User: The target is a universal stress protein from Thermus: MARYLVVAHRTAKSPELAELRSQDPVDKGPEGARLARESRFVLLVPAVPPAGWVYEEGEIQRRAKEEAEAAKAALEAQGIAIEEAKPGDVSPILALEEELMAHPGEYQAIVLATLPPGLSRWLRLDVHSQAERFGLPVIHVIAH

The starting design is a 76-residue minibinder: DAELAALKQDVLREARAGDPRRADAAFRYFLGYYEYNADVPREDVRSFYREIMRVARPNPEIAAIFRRLHRVVLGN

Here is the predicted structure of the unmutated complex.
Amino acid sequence: MARYLVVAHRTAKSPELAELRSQDPVDKGPEGARLARESRFVLLVPAVPPAGWVYEEGEIQRRAKEEAEAAKAALEAQGIAIEEAKPGDVSPILALEEELMAHPGEYQAIVLATLPPGLSRWLRLDVHSQAERFGLPVIHVIAH
Amino acid sequence: DAELAALKQDVLREARAGDPRRADAAFRYFLGYYEYNADVPREDVRSFYREIMRVARPNPEIAAIFRRLHRVVLGN
Repeated sequence: MARYLVVAHRTAKSPELAELRSQDPVDKGPEGARLARESRFVLLVPAVPPAGWVYEEGEIQRRAKEEAEAAKAALEAQGIAIEEAKPGDVSPILALEEELMAHPGEYQAIVLATLPPGLSRWLRLDVHSQAERFGLPVIHVIAH
Repeated sequence: DAELAALKQDVLREARAGDPRRADAAFRYFLGYYEYNADVPREDVRSFYREIMRVARPNPEIAAIFRRLHRVVLGN
């Protein structure tokens, strides 16, 4: 069973995620197609920092939990099965690093879902290259 | 950028104060701001990292928190 770690904002639309369920990015043969159909998505949802930062213990976790639940619901409404939605850190790179270190070998690919235009800047910066250091395929999807 | 300047001062304040929980929170908030805001030049982050380490180096626990900035953003 293939498990993909998806780093996405709760409002991201991702028809490319549905395509991942038709073909495993590592195993391209008939077995890969079967594994992809049985694939599971684990959603890691970074908390968006509020404007005008004020340190407040617990607020980031509360927002991250709400955003994770909303993202899971939105993707499931599009027919994309989500195994689990995990609240992430305000930093998507730290959230990704911590998840992969805690769950070595459990994921077959990292999916970086494009966020709303203000958040698409991840993809121009080091986020993609830093994700590649984990030795997993990195799939970049763009929200519509 | 007034928000970035204010955030940098908050990070330096927490690095000096020596409370690891608060310093870790400030670091994570800065990193998230950087990752969501593409207008922050990489060289500006490198310069800021040097400034943080001058303040944090006397306290090994605080320095370890901020060394992650180099690993995550600068250490390619």

How does it sit on the target?

Expert: Helix 2 supplies most of the interface. Its Tyr29 lies against the target's loop residues Pro49, Pro50 and Trp53, Glu35 hydrogen-bonds to target Ser91, and Arg28 forms salt bridges with target Asp89 and Glu98. Helix 1 also meets Trp53, while helix 4 reaches target Ile93 and Glu97. Every structure here is predicted, and every outcome is computed rather than measured.

User: What does Leu31Lys/Glu35Asn do?

Expert: It is expected to hurt, and no reliable binding pose emerges. Binder Leu31 originally rests against target Ser91 and Leu94, beside the Glu35 hydrogen bond. Lysine may put charge on a greasy patch, and asparagine may be too short to reach Ser91, but their effects cannot be separated.

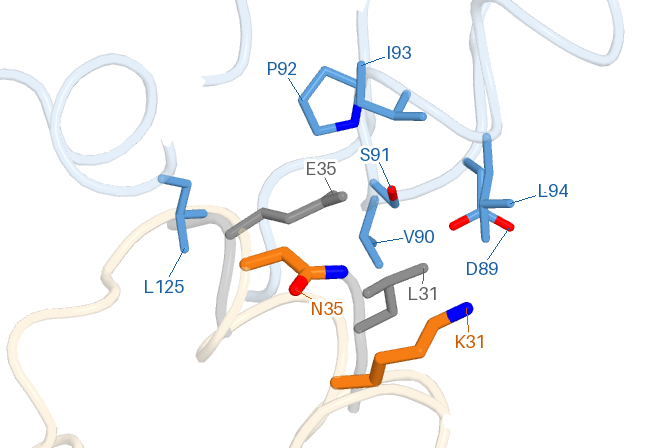
Leu31Lys/Glu35Asn near target Ser91, Ile93 and Leu94, with old side chains gray, new ones orange and target residues blue. Each close-up shows one of several predicted models, with close polar atoms joined by dashes; the text goes by what most predictions agree on, which may be fewer bonds.

User: And Tyr36Ala?

Expert: This candidate is a poorer predicted binder than the start. The tyrosine on helix 2 contacts target Pro49, Leu119 and Trp122, whereas with alanine the binder's placement is uncertain. A methyl group probably cannot fill the space the ring leaves.

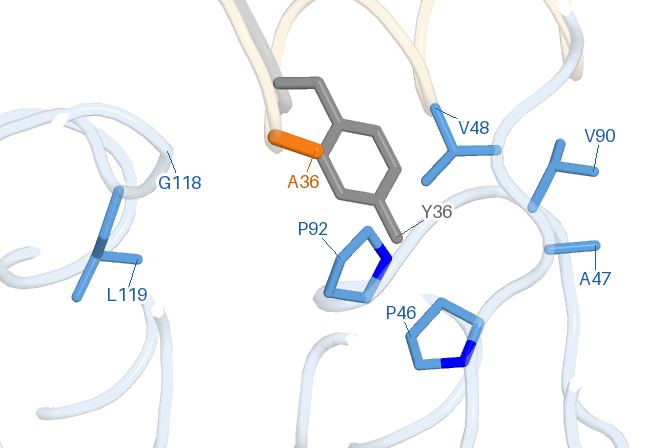
Tyr36Ala with target Val48, Pro92 and Leu119.

User: How about Ala25Ile/Ala26Phe/Arg28Met?

Expert: It underperforms the start in silico and has no dependable pose. Binder Ala25 and Ala26 originally touch target Tyr55 and Trp53, respectively. Larger side chains might crowd those rings, and methionine cannot reproduce the salt bridges of Arg28.

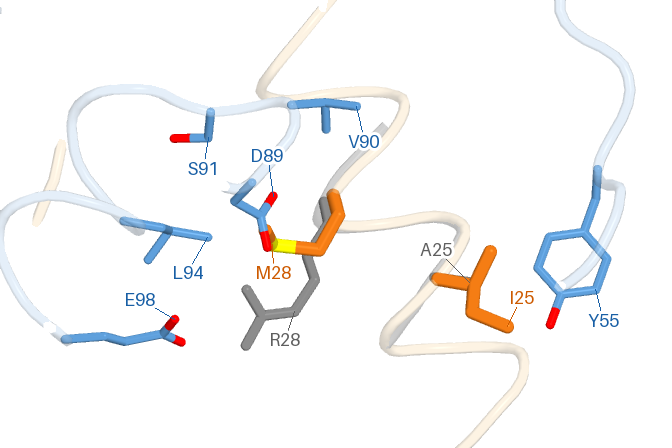
Arg28Met and Ala25Ile, overlaid on the earlier pose, with target Tyr55, Asp89 and Glu98.

User: What happens with Tyr36Leu/Asn37Met/Arg42Leu?

Expert: It is expected to hurt, so the start remains the current lead. Binder Asn37 and Arg42 only graze target Arg121 and Asp126, which makes the loss of the well-packed Tyr36 ring a plausible cause. With the new pose unresolved, that remains an inference.

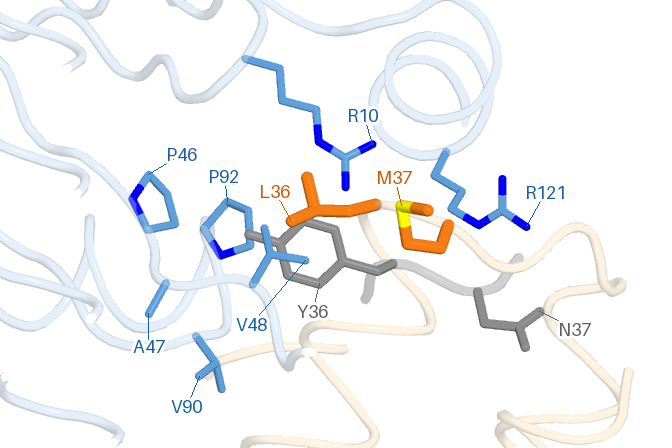
Tyr36Leu and Asn37Met with target Val48, Pro92 and Arg121.

User: What about Phe27Tyr/Tyr29His/Arg42Pro?

Expert: This is a better predicted binder and becomes the current lead. His29 keeps target Pro49 but trades Trp53 and Pro50, including a backbone hydrogen bond, for Tyr55 and Val90. Position 27 lets go of target Leu94, and Pro42 only brushes target Arg124. On helix 4, Leu69 and Val72 now meet Leu94, while Arg71 loses its salt bridge to target Glu97. No single mutation can take the credit.

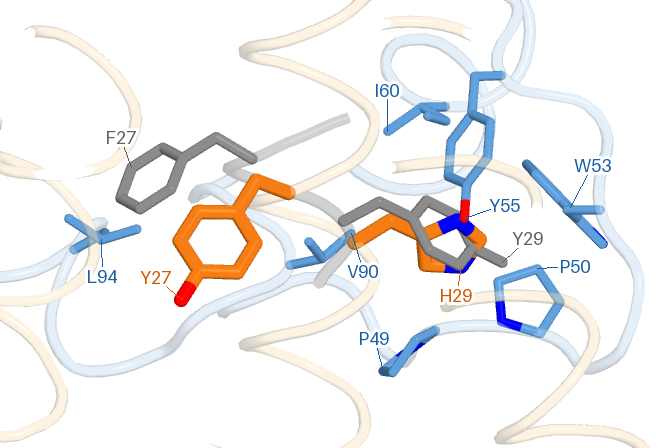
Tyr29His and Phe27Tyr with target Pro49, Tyr55, Val90 and Leu94.

User: And His29Met on that background?

Expert: It outperforms the current lead in silico and is carried forward. Methionine retains target Pro49, Tyr55 and Val90 and adds Trp53 and Ile60, while binder Tyr36 also gains Trp53. A flexible, nonpolar chain probably fits this hydrophobic pocket better than a polar ring does.

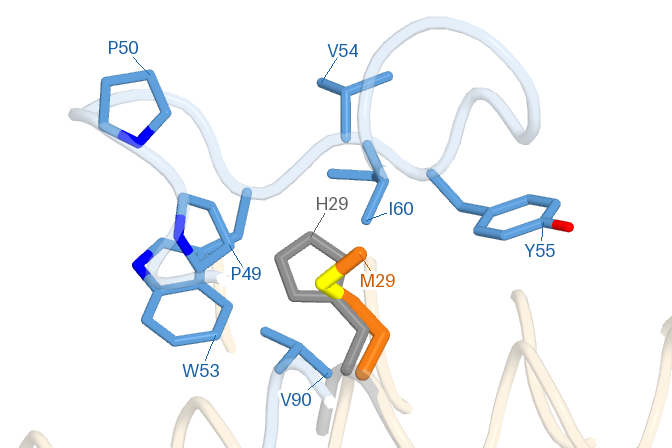
His29Met among target Pro49, Trp53, Tyr55, Ile60 and Val90.

User: How does Asn37Gln/Arg68Thr/Val73Tyr fare?

Expert: It is a far poorer predicted binder, with no trustworthy pose. In the current lead, Asn37 has a backbone hydrogen bond with target Arg121, Arg68 pairs with target Glu98, and Val73 sits against target Ile93 and Leu94. Threonine removes the charge, and tyrosine may be too bulky for valine's place.

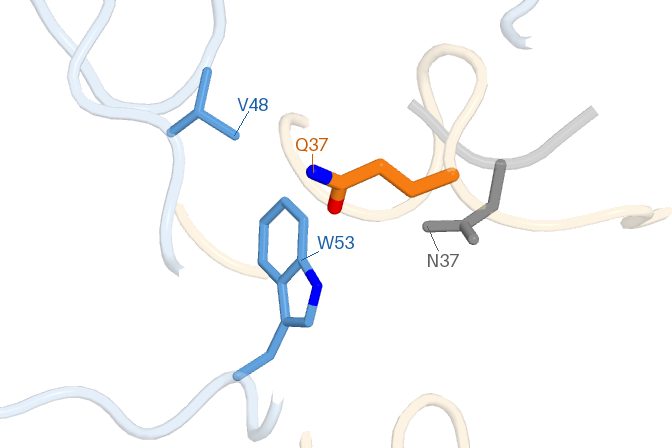
Asn37Gln, overlaid on the earlier pose, with target Val48 and Trp53.

User: What about Glu3Asp/Val73Ile?

Expert: The pair is expected to hurt. On helix 1, Glu3 hydrogen-bonds to the backbone of target Gly52, whereas the shorter aspartate only rests against Gly52 and Trp53. Ile73 keeps the same partners as valine, so the lost bond may be the cost.

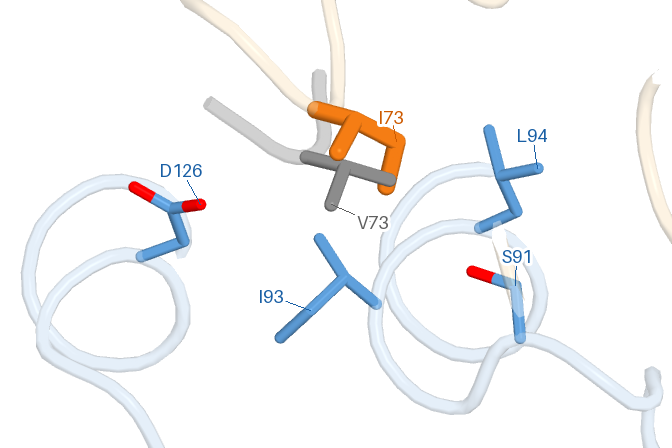
Val73Ile beside target Ile93 and Leu94.

User: And Glu35Phe?

Expert: It underperforms by a wide margin in silico, and the binder cannot be placed reliably. Glu35 hydrogen-bonds to both target Ser91 and the backbone of Ile93. Phenylalanine can make neither bond, which suggests that this spot needs a polar acceptor despite its hydrophobic neighbors.

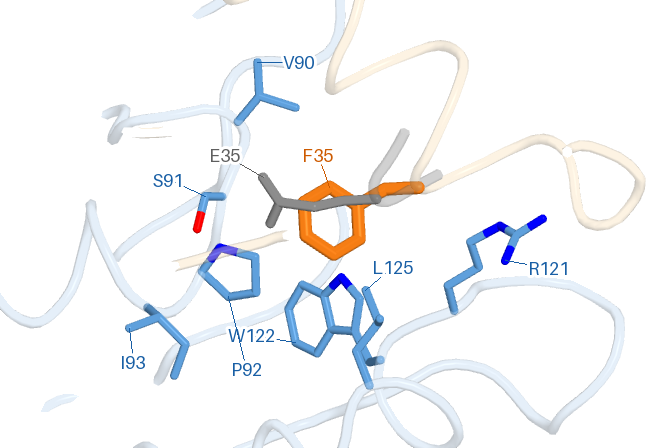
Glu35Phe with target Ser91, Pro92 and Ile93.

User: What does Arg21Lys/Tyr36Phe do?

Expert: It gives a poorer predicted binder. Lys21 preserves the salt bridge to target Glu57. Phe36 keeps target Val48 and Pro92 but exchanges Trp53 for His9. Binder Leu7 also loses Trp53, and Met29 loses target Ile60. The tyrosine hydroxyl may help position the ring, though this pair does not isolate it.

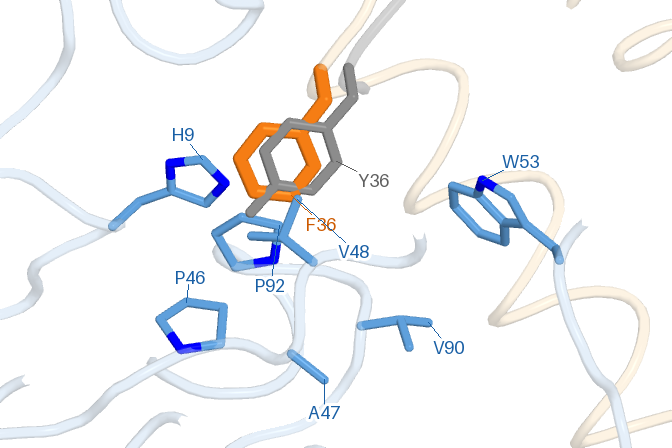
Tyr36Phe with target His9, Val48, Trp53 and Pro92.

User: How about Glu35Gln/Ala38Phe?

Expert: It is expected to hurt greatly. Gln35 still hydrogen-bonds to target Ser91 but loses Ile93, including the backbone bond. In the binder's loop, position 38 shifts its backbone hydrogen bond from target Arg121 to Arg124, against which the phenylalanine also lies. Glutamate's two acceptor oxygens may matter, although the loop change could contribute too.

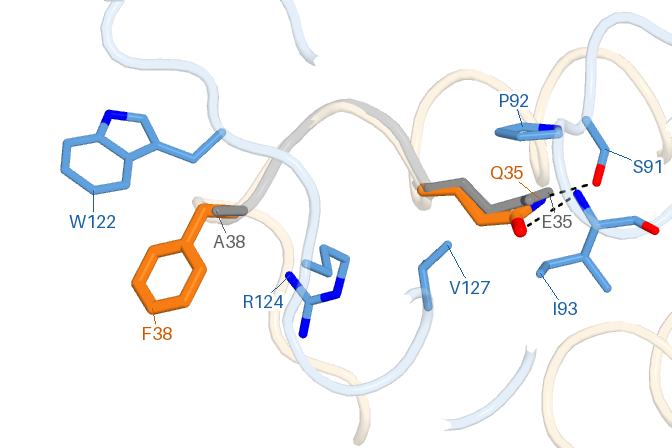
Glu35Gln/Ala38Phe, with the old binder overlaid on the new pose, near target Ser91, Ile93 and Arg124.

User: And Asn37Phe alone?

Expert: This candidate is a much poorer predicted binder. The backbone hydrogen bond with target Arg121 disappears, and phenylalanine merely skims target Gly118. Binder Tyr36 also loses target Trp53, and Arg68 loses target Glu98. Asparagine may support a loop shape that keeps those contacts aligned.

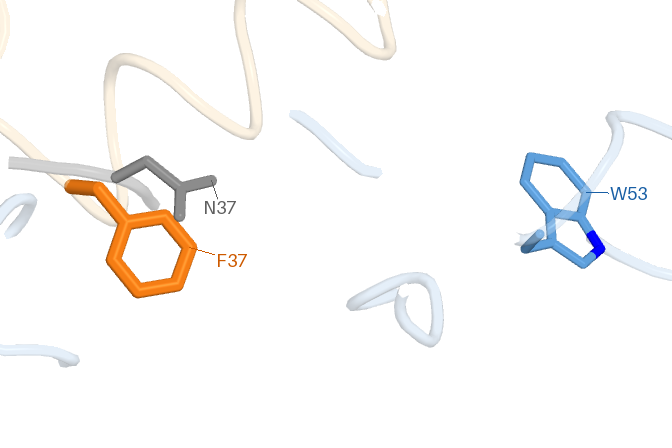
Asn37Phe with target Trp53.

User: What happens with Arg21Thr/Pro42Glu?

Expert: It underperforms in silico. Short, neutral threonine gives up the salt bridge to target Glu57, the likeliest cost. Position 42 has no lasting contact before or after, so the contacts say nothing about its role.

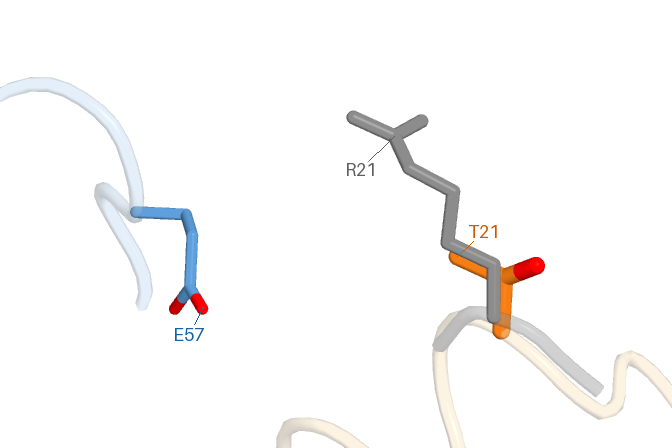
Arg21Thr with target Glu57.

User: What about Leu7Phe/Ala25Met/Glu35Lys?

Expert: It is expected to hurt badly, and no convincing pose appears. Binder Leu7 and Ala25 touch target Trp53 and Tyr55 in the current lead, and both grow larger here. Lysine replaces the acceptor facing target Ser91 and Ile93 with a positively charged donor, a plausible cause given the other Glu35 variants.

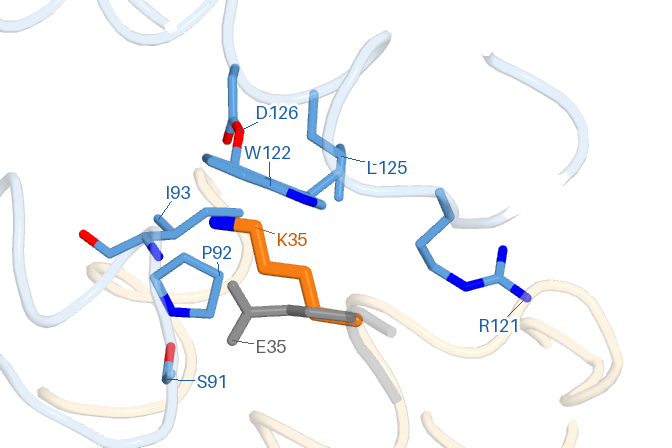
Glu35Lys, overlaid on the earlier pose, with target Ser91, Pro92 and Ile93.

User: And Tyr36Met/Arg68Lys?

Expert: It is a far poorer predicted binder, so the His29Met candidate remains the current lead. Met36 keeps target Pro92 but swaps Val48 and Trp53 for His9 and Trp122. Lys68, despite its charge, does not hold target Glu98. Binder Leu7 and Met29 also lose Trp53, and Ala25 loses target Tyr55, suggesting a wider loosening.

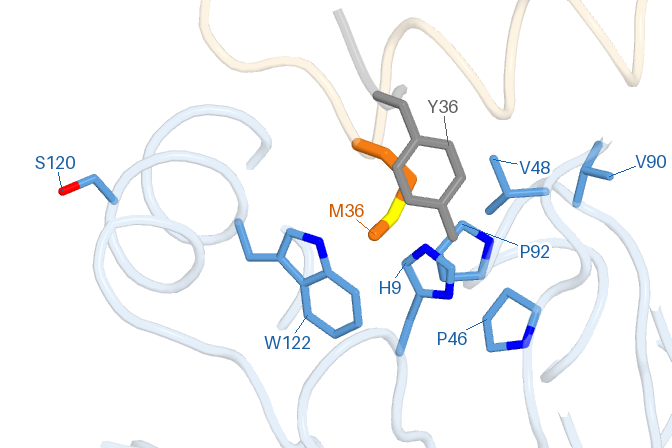
Tyr36Met with target His9, Val48, Pro92 and Trp122.

User: How does Gly32Ala/Leu69Asn fare?

Expert: It outperforms the current lead in silico and replaces it. Gly32 hardly reaches the target, whereas alanine settles against its Val90 and Ser91. Asn69 keeps the contact with target Leu94, which binder Arg28 regains. The added methyl may fill a small gap and steady helix 2, but neither mutation is seen alone.

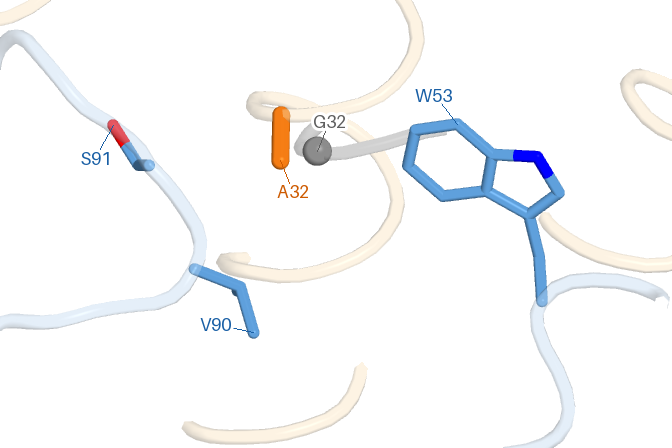
Gly32Ala with target Trp53, Val90 and Ser91.

User: What does Glu3Pro/Arg28Gln/Ala32Arg do?

Expert: It underperforms severely in silico, leaving the pose undefined. Arginine probably cannot fit where Ala32 meets target Val90 and Ser91, and glutamine cannot form salt bridges with target Asp89 and Glu98. Proline might also disturb helix 1, where Glu3 touches target Trp53.

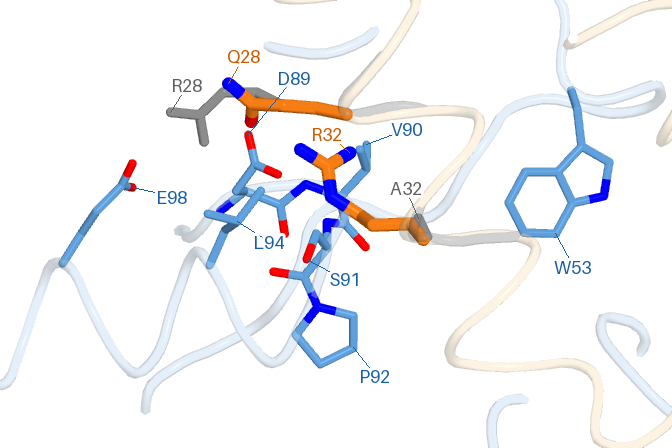
Ala32Arg and Arg28Gln, overlaid on the earlier pose, with target Asp89, Val90, Ser91 and Glu98.

User: And Asp10Arg/Ala25Met?

Expert: The pair is expected to help and is kept. Asp10 has no stable contact in the current lead, but arginine lies against target Tyr55 and hydrogen-bonds to its side chain and backbone. Met25 maintains packing on that tyrosine, and binder Ala26 gains a backbone hydrogen bond to it. Met29 adds target Pro50, while Glu35 loses target Pro92. Fuller engagement of Tyr55 probably explains the joint gain.

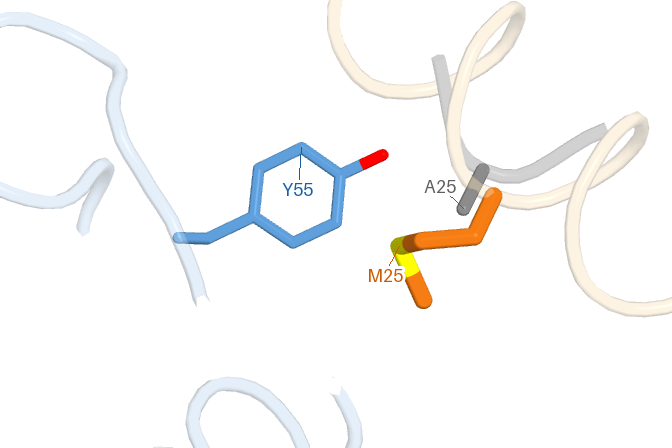
Ala25Met beside target Tyr55.

User: Which design comes out best overall?

Expert: The one carrying Asp10Arg/Ala25Met/Phe27Tyr/Tyr29Met/Gly32Ala/Arg42Pro/Leu69Asn is a far better predicted binder than the start, with a confidently modelled interface. Its sequence is: DAELAALKQRVLREARAGDPRRADMAYRMFLAYYEYNADVPPEDVRSFYREIMRVARPNPEIAAIFRRNHRVVLGN

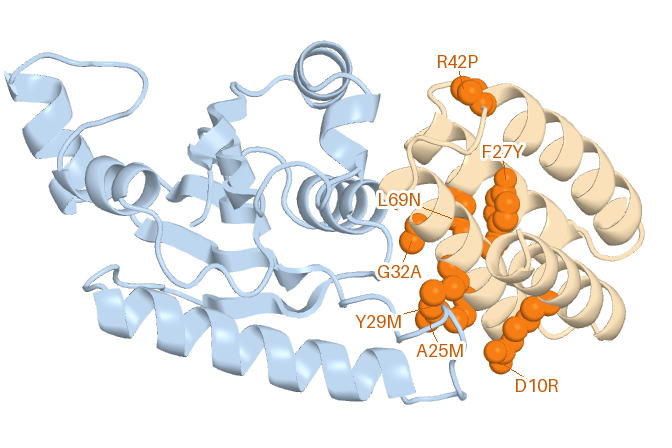
The whole final complex, with the target pale blue, the binder pale orange and side chains that differ from the start as orange spheres.

User: What does this target want from a binder?

Expert: The predictions favor a helix that brings nonpolar side chains to the target's loops around Trp53, Tyr55 and Val90. On the binder, that means flexible methionine at 29, small alanine at 32 and tyrosine at 36. Arg10 and Met25 together engage target Tyr55, while helix 4 covers target Leu94. Among the retained mutations, only methionine at 29 is supported by a single change.

Around that core, they favor binder Glu35 as an acceptor for target Ser91 and the Ile93 backbone, asparagine at loop position 37, and arginines at 21, 28 and 68 facing target Glu57, Asp89 and Glu98.

They argue against replacing Glu35, Tyr36 or Asn37. More tentatively, since the mutations come in groups, they also disfavor a bulky residue at 32 and the loss of those arginines, even to lysine at 21 or 68.